User: How does a small helical binder grip a surface that combines charged carboxylates, small side chains and aromatic rings? The target is a colicin D immunity protein domain-containing protein from Clostridia, and the minibinder has 72 residues.

Target sequence: MDNNEIEILVNKLEDFISGKDRTLTIAGEIEVALDRLFSDNDEIQDYATYFASYRPSGGEYLYDEKTMAKKSEYLLKIIKEKHKNL

Starting binder: NNEENLSPEEKQELKHARRILGYAVKKMIEDGKTDDEVIAALEKVRDAKAKEGEPFFVQAAQELIDKVKAAQ

Predicted starting complex, target first:
């Protein structure tokens, strides 16, 4: 159950990183998934804040596509280390 | 609003608004903005979001305004 939900999150992160999907829709889905799956992890909760503060074109105090994709790479590494059977 | 009376969706919307504005305030302070400049920016956001009918952004902005004023 948790493993399937984490696999779905990983797939969304991979789509974001590759540029296949960098919409606000996927960013919101990732934020909600991080809240649900990693509520007790302060480091990962910082990434929920970053996805909330993401806009494809960027903006004042907002992350653009490039910056958020790089942060997503680090997040994906953290998640995969915690759940090595993914 | 009393958070205990919010639906799960409403709780998420408020959390989302708090994240965005809280992070923006953090970055303003890192950029050397004064407390007055931070408050003015938050008041601008609050007023714009009120016109747009976004009550959770209004609440998050006001909470941060109050917090900055209390720390002065």
């Amino acid at each position: 159950m948790d493993n399937n939900e984490i696999e779905i999150l990983v797939n969304k992160l991979e789509d974001f990183i590759s540029g296949k999907d960098r919409t606000l829709t996927i960013a919101g889905e990732i934020e909600v998934a991080l809240d649900r799956l990693f509520s007790d992890n302060d480091e990962i909760q910082d990434y929920a804040t970053y996805f909330a503060s993401y806009r494809p074109s960027g903006g004042e105090y907002l992350y653009d596509e490039k910056t958020m994709a790089k942060k997503s790479e680090y997040l994906l590494k953290i998640i995969k280390e915690k759940h090595k059977n993914l | 609003n009393n958070e205990e009376n919010l639906s799960p969706e409403e709780k998420q919307e408020l959390k989302h608004a708090r994240r965005i504005l809280g992070y923006a305030v953090k970055k303003m302070i890192e950029d050397g903005k004064t407390d007055d400049e931070v408050i003015a920016a938050l008041e601008k956001v609050r007023d714009a979001k009120a016109k747009e009918g976004e009550p959770f952004f209004v609440q998050a902005a006001q909470e941060l305004i109050d917090k900055v004023k209390a720390a002065q």

Advisor: It has to make up for the water it strips from polar groups while fitting the nonpolar surface. Here the binder's first helix faces the target's helical residues, including Glu31, Asp35 and Ala52, and a loop carrying Tyr61 and Tyr63. All structures and outcomes that follow are computed, and none comes from an assay.

User: Is the Q12N variant's predicted binding stronger or weaker than the starting design's?

Advisor: Weaker. The binder's Gln12 rests against the target's Val32 and hydrogen-bonds to Asp35. Asparagine keeps the amide but is one carbon shorter, and it makes no lasting contact, so reach probably matters.

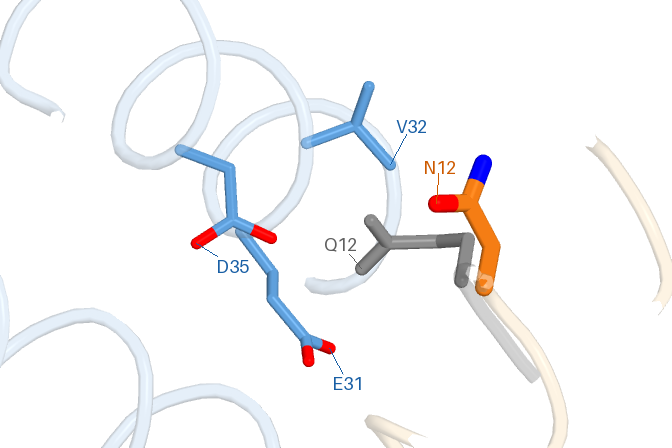
Q12N near the target's Glu31, Val32 and Asp35, with the old side chain gray, the new one orange and target residues blue. These views use one predicted model apiece and draw its polar contacts as dashes; the discussion ignores those that don't recur across predictions.

User: Does R19A damage the interface?

Advisor: Yes, predicted binding suffers badly. The binder's Arg19 forms salt bridges with the target's Glu31 and Asp35, hydrogen-bonds to Gln45, and lies against Ala48, Thr49 and Ala52. Alanine has neither the charge nor the length for this, and no reliable bound arrangement emerges.

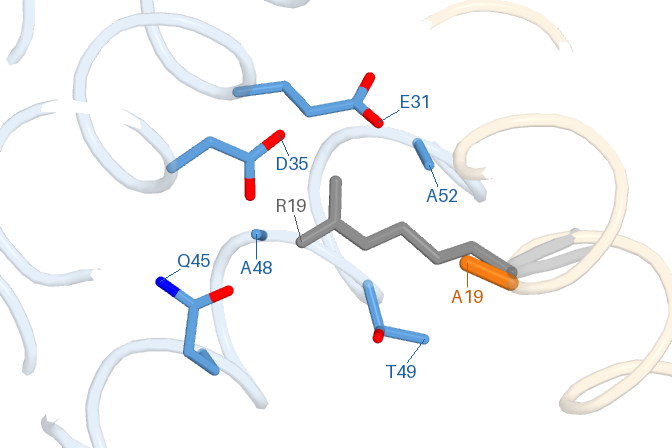
R19A laid onto the earlier design's pose, with the target's Glu31, Asp35, Gln45 and Ala52.

User: If K15E goes into the binder, is the complex more or less stable?

Advisor: Much less stable, the prediction says. The binder's Lys15 pairs with the target's Asp35. Glutamate would turn that attraction into repulsion, which may be why the binder's placement becomes uncertain.

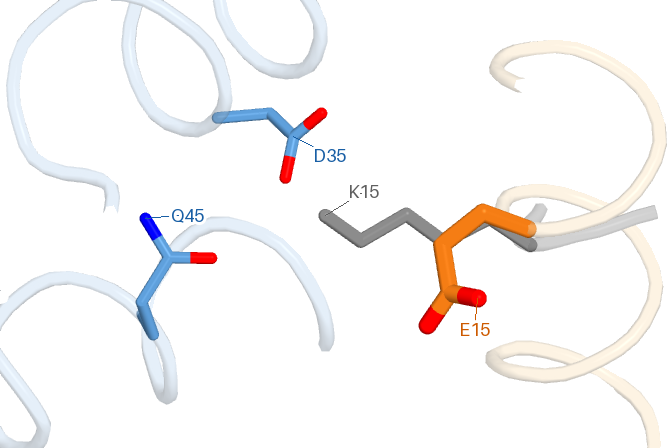
K15E beside the target's Asp35 and Gln45.

User: Q12K: good idea or bad idea for binding?

Advisor: Bad idea, as modelled; binding drops. Lysine might seem suited to the target's Asp35, but the variant has no dependable pose. Glutamine's fit against Val32 and Asp35 apparently offers something a positive charge cannot replace.

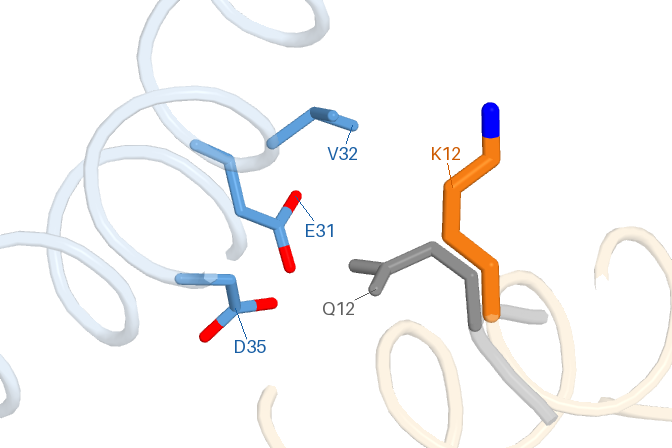
Q12K with the target's Glu31, Val32 and Asp35.

User: Suppose Q12E/H16N is present. Is this a poorer binder?

Advisor: Yes, a far poorer one in the prediction, with no convincing docked structure. Glu12 would put a negative charge by the target's Asp35. The binder's His16, also replaced, normally hydrogen-bonds to Glu31 and touches Ala52. Either change could be responsible, or both.

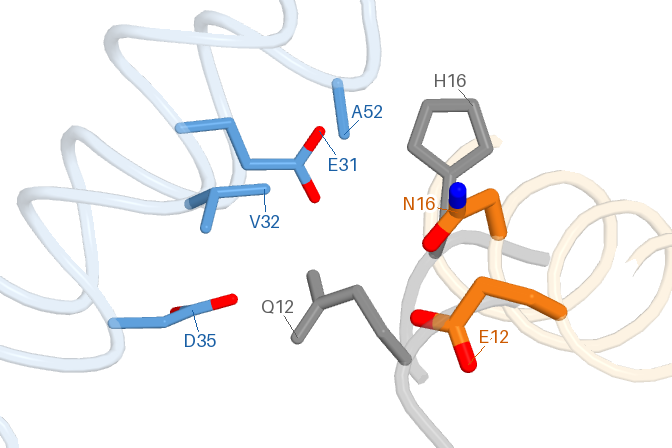
Q12E/H16N among the target's Glu31, Val32, Asp35 and Ala52.

User: Is A24L/D31Y an improvement or a regression over the best design so far?

Advisor: A predicted regression. The binder's Ala24 touches the target's Tyr61, and its Asp31 hydrogen-bonds to the same tyrosine. With both enlarged, the pose is unresolved. Crowding or loss of that hydrogen bond could explain it, but the pair cannot be separated.

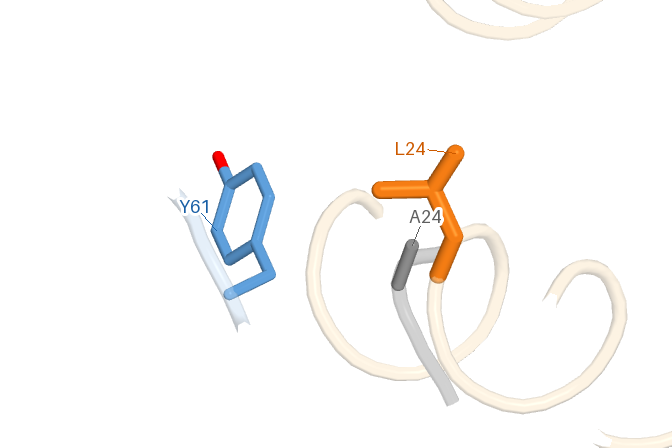
A24L next to the target's Tyr61.

User: Stronger or weaker with R19F?

Advisor: Far weaker, by computation, and without a trustworthy pose. Phenylalanine offers plenty of nonpolar surface but cannot reproduce arginine's salt bridges to the target's Glu31 and Asp35. Bulk alone seems insufficient.

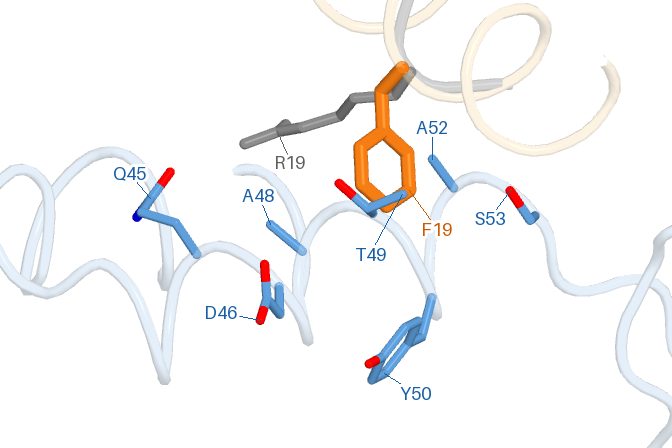
R19F laid onto the earlier design's pose, with the target's Gln45, Ala48, Thr49 and Ala52.

User: Would K15Y harm the interface?

Advisor: Yes, binding likely suffers greatly, and the complex is not modelled with confidence. Tyrosine can donate a hydrogen bond, but its rigid, neutral ring is presumably a poor substitute for a flexible cation beside the target's Asp35.

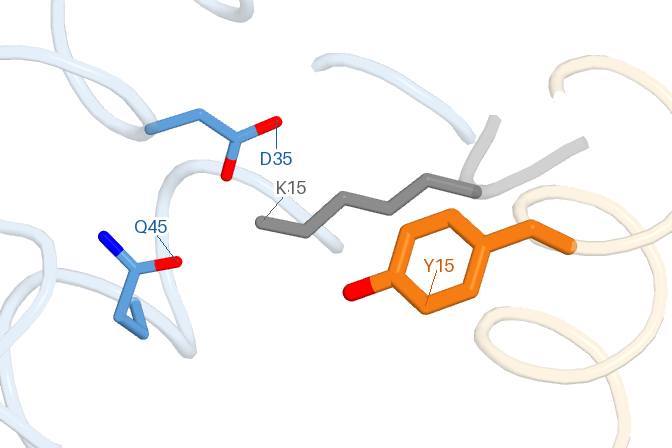
K15Y near the target's Asp35 and Gln45.

User: Is the complex more or less stable with R19D?

Advisor: It is expected to be much less stable, with no clear binding geometry. Aspartate would place a short, negative side chain where arginine bridges the target's Glu31 and Asp35, probably adding repulsion to the lost contacts.

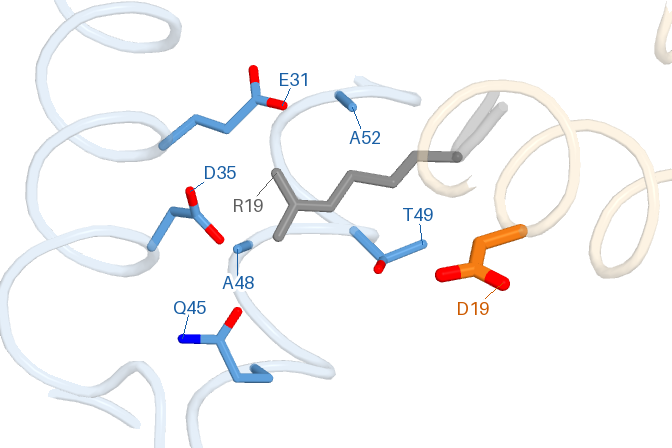
R19D facing the target's Glu31, Asp35 and Gln45.

User: Is R19I a good idea or a bad one?

Advisor: A bad one; predicted binding falls sharply, and the pose is again uncertain. Isoleucine might cover the target's Ala48 and Ala52, but it offers the carboxylates nothing. Small, aromatic, acidic and branched replacements all fare badly, suggesting a need for arginine's long, positively charged side chain.

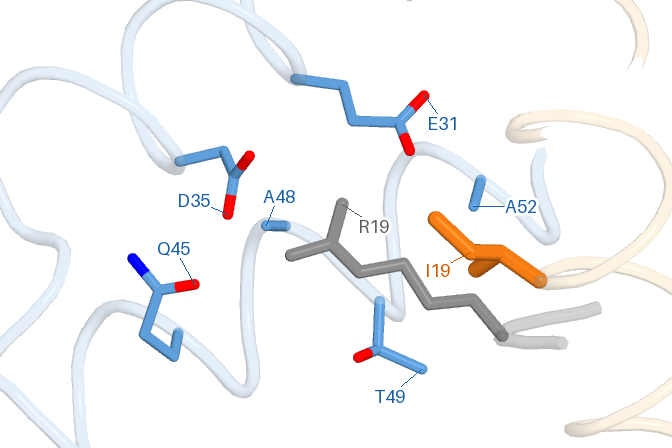
R19I with the target's Glu31, Asp35, Ala48 and Ala52.

User: Suppose the binder carries K27L. Does it become poorer?

Advisor: No, it is predicted to be better. The binder's Lys27 lies against the target's Tyr61 without forming a salt bridge. Leucine keeps that contact, although the binder's Ala24 loses its own with the ring. A nonpolar side chain plausibly covers the tyrosine without the cost of partly burying a charge. K27L is carried forward in the best design so far.

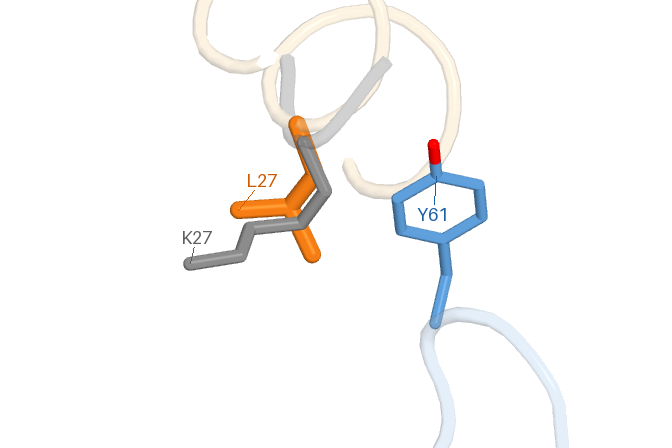
K27L against the target's Tyr61.

User: Does adding K15A give an improvement or a regression?

Advisor: A computed regression. The salt bridge to the target's Asp35 disappears, and Ala15 makes no persistent contact. The binder's His16 and Arg19 gain packing against Glu31 and Asp35 respectively, but Arg19 loses its hydrogen bond to Gln45. All three replacements of Lys15 remove its positive charge, the likely common cause.

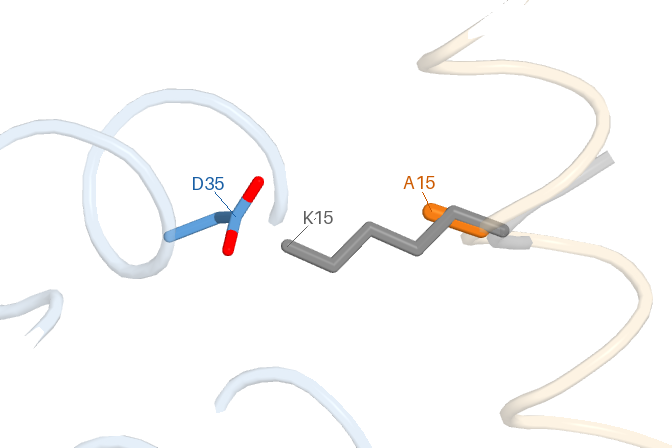
K15A opposite the target's Asp35.

User: With Leu27 in place, is R19A stronger or weaker?

Advisor: Still far weaker in the prediction, with no credible pose. Leu27 apparently cannot compensate for losing arginine's links to the target's Glu31, Asp35 and Gln45.

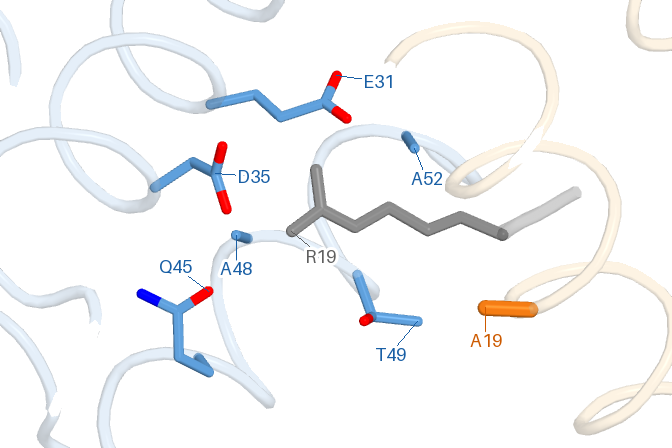
R19A amid the target's Glu31, Asp35, Gln45 and Ala48.

User: Does Y23H/I29K damage the interface?

Advisor: No, it likely benefits binding. Like the tyrosine before it, the binder's His23 nestles against the target's Thr49, Tyr50 and Tyr63 and hydrogen-bonds to Tyr63. Binder position 29 has no regular target contact as isoleucine or lysine. These contacts don't explain the gain, and neither replacement can be credited alone. Both join the best design so far.

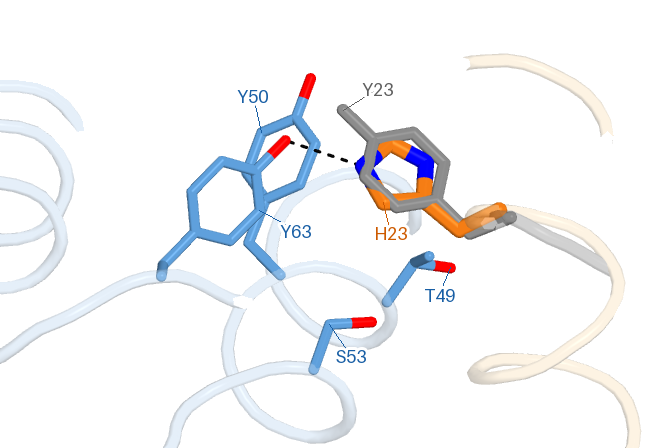
Y23H with the target's Thr49, Tyr50, Ser53 and Tyr63.

User: Would L27F make the complex more or less stable?

Advisor: Less stable, as modelled. Phenylalanine still meets the target's Tyr61, and the binder's Ala24 regains contact with it. The binder's His23 picks up Ser53 and a hydrogen bond to Tyr61's backbone but loses Tyr50. The larger ring may shift its neighbours unfavourably, though the contacts give no clear reason. Leu27 stays.

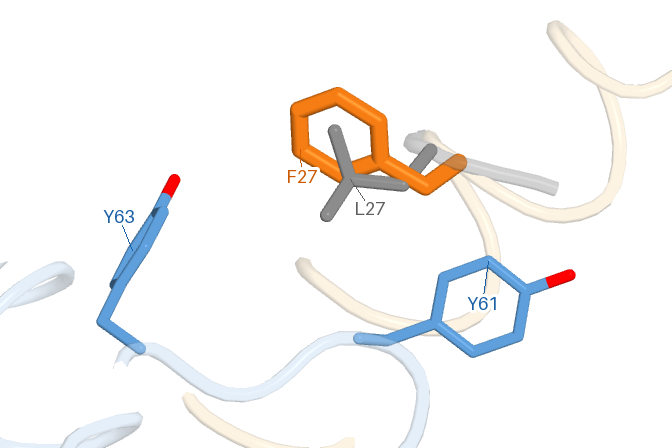
L27F beside the target's Tyr61 and Tyr63.

User: I20Y: good idea or bad?

Advisor: Neither, really; predicted binding holds about steady. The binder's Ile20 touches the target's Ala52, whereas tyrosine reaches Arg55 and Leu62 instead. The exchange seems to be roughly even, and isoleucine is retained.

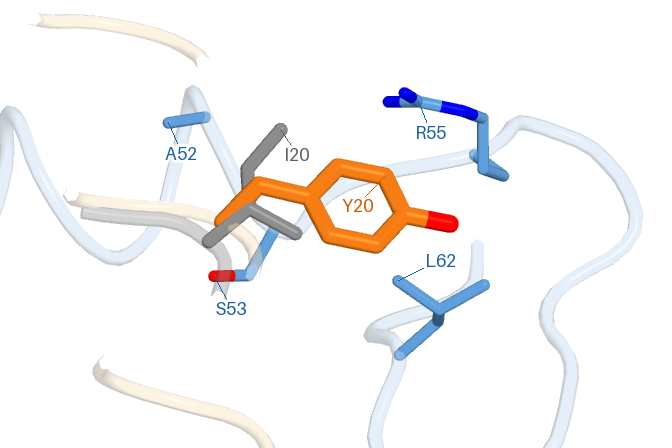
I20Y near the target's Ala52, Arg55 and Leu62.

User: Suppose I20Q is present. Is the binder poorer?

Advisor: No, better, according to the prediction. Glutamine keeps the contact with the target's Ala52, adds Leu62, and hydrogen-bonds to Ala52's backbone, while the binder's Arg19 loses contact with Thr49. That hydrogen bond, which neither isoleucine nor tyrosine makes, probably accounts for the gain. I20Q is kept.

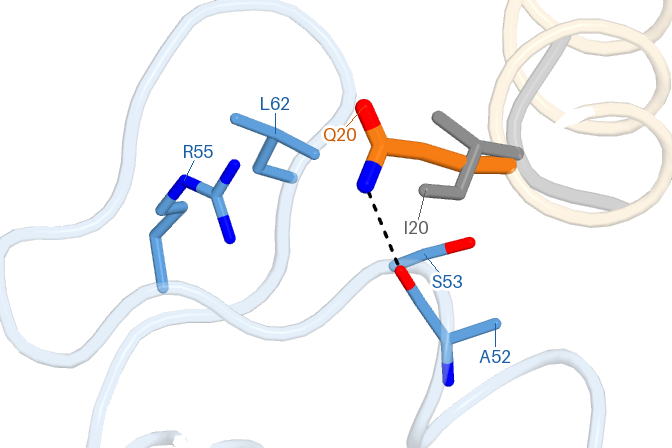
I20Q with the target's Ala52, Ser53, Arg55 and Leu62.

User: Which design comes out best overall?

Advisor: The one carrying I20Q/Y23H/K27L/I29K. It is predicted to bind far better than the start, with a confidently modelled interface.

Final binder: NNEENLSPEEKQELKHARRQLGHAVKLMKEDGKTDDEVIAALEKVRDAKAKEGEPFFVQAAQELIDKVKAAQ

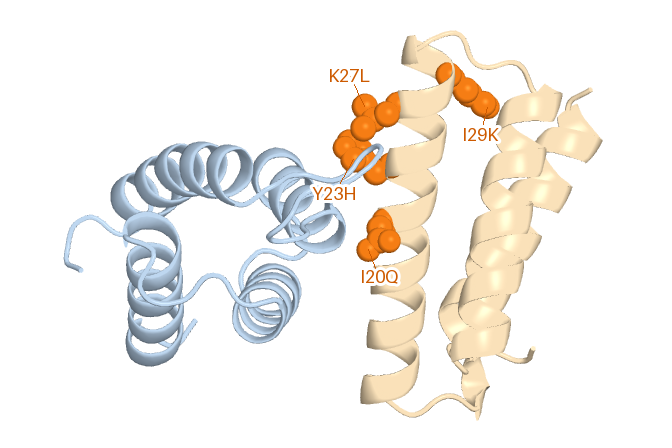
The whole final complex, with the target pale blue, the binder pale orange and side chains that differ from the start as orange spheres.

User: What does this target want from a binder?

Advisor: At the acidic patch, the predictions favor long, positive side chains: binder Arg19 spanning the target's Glu31 and Asp35, and Lys15 pairing with Asp35. Beside them, they favor the neutral amide of Gln12 over a shorter or positively charged residue. The binder's His16 adds a hydrogen bond to Glu31, though it is never varied alone.

Further along the helix, they favor Gln20 for reaching the target's Ala52 backbone, and a medium-sized nonpolar Leu27 against Tyr61. His23, hydrogen-bonded to the target's Tyr63, is supported only together with Lys29. The binder's Met28 and Asp31 complete the contacts with Tyr61.

The predictions argue against removing or reversing the charge at binder positions 15 and 19, enlarging 24 and 31 together, or putting phenylalanine at 27. The final model also places the binder's Lys49, on its second helix, near the target's Arg55, a possible repulsion that remains untested.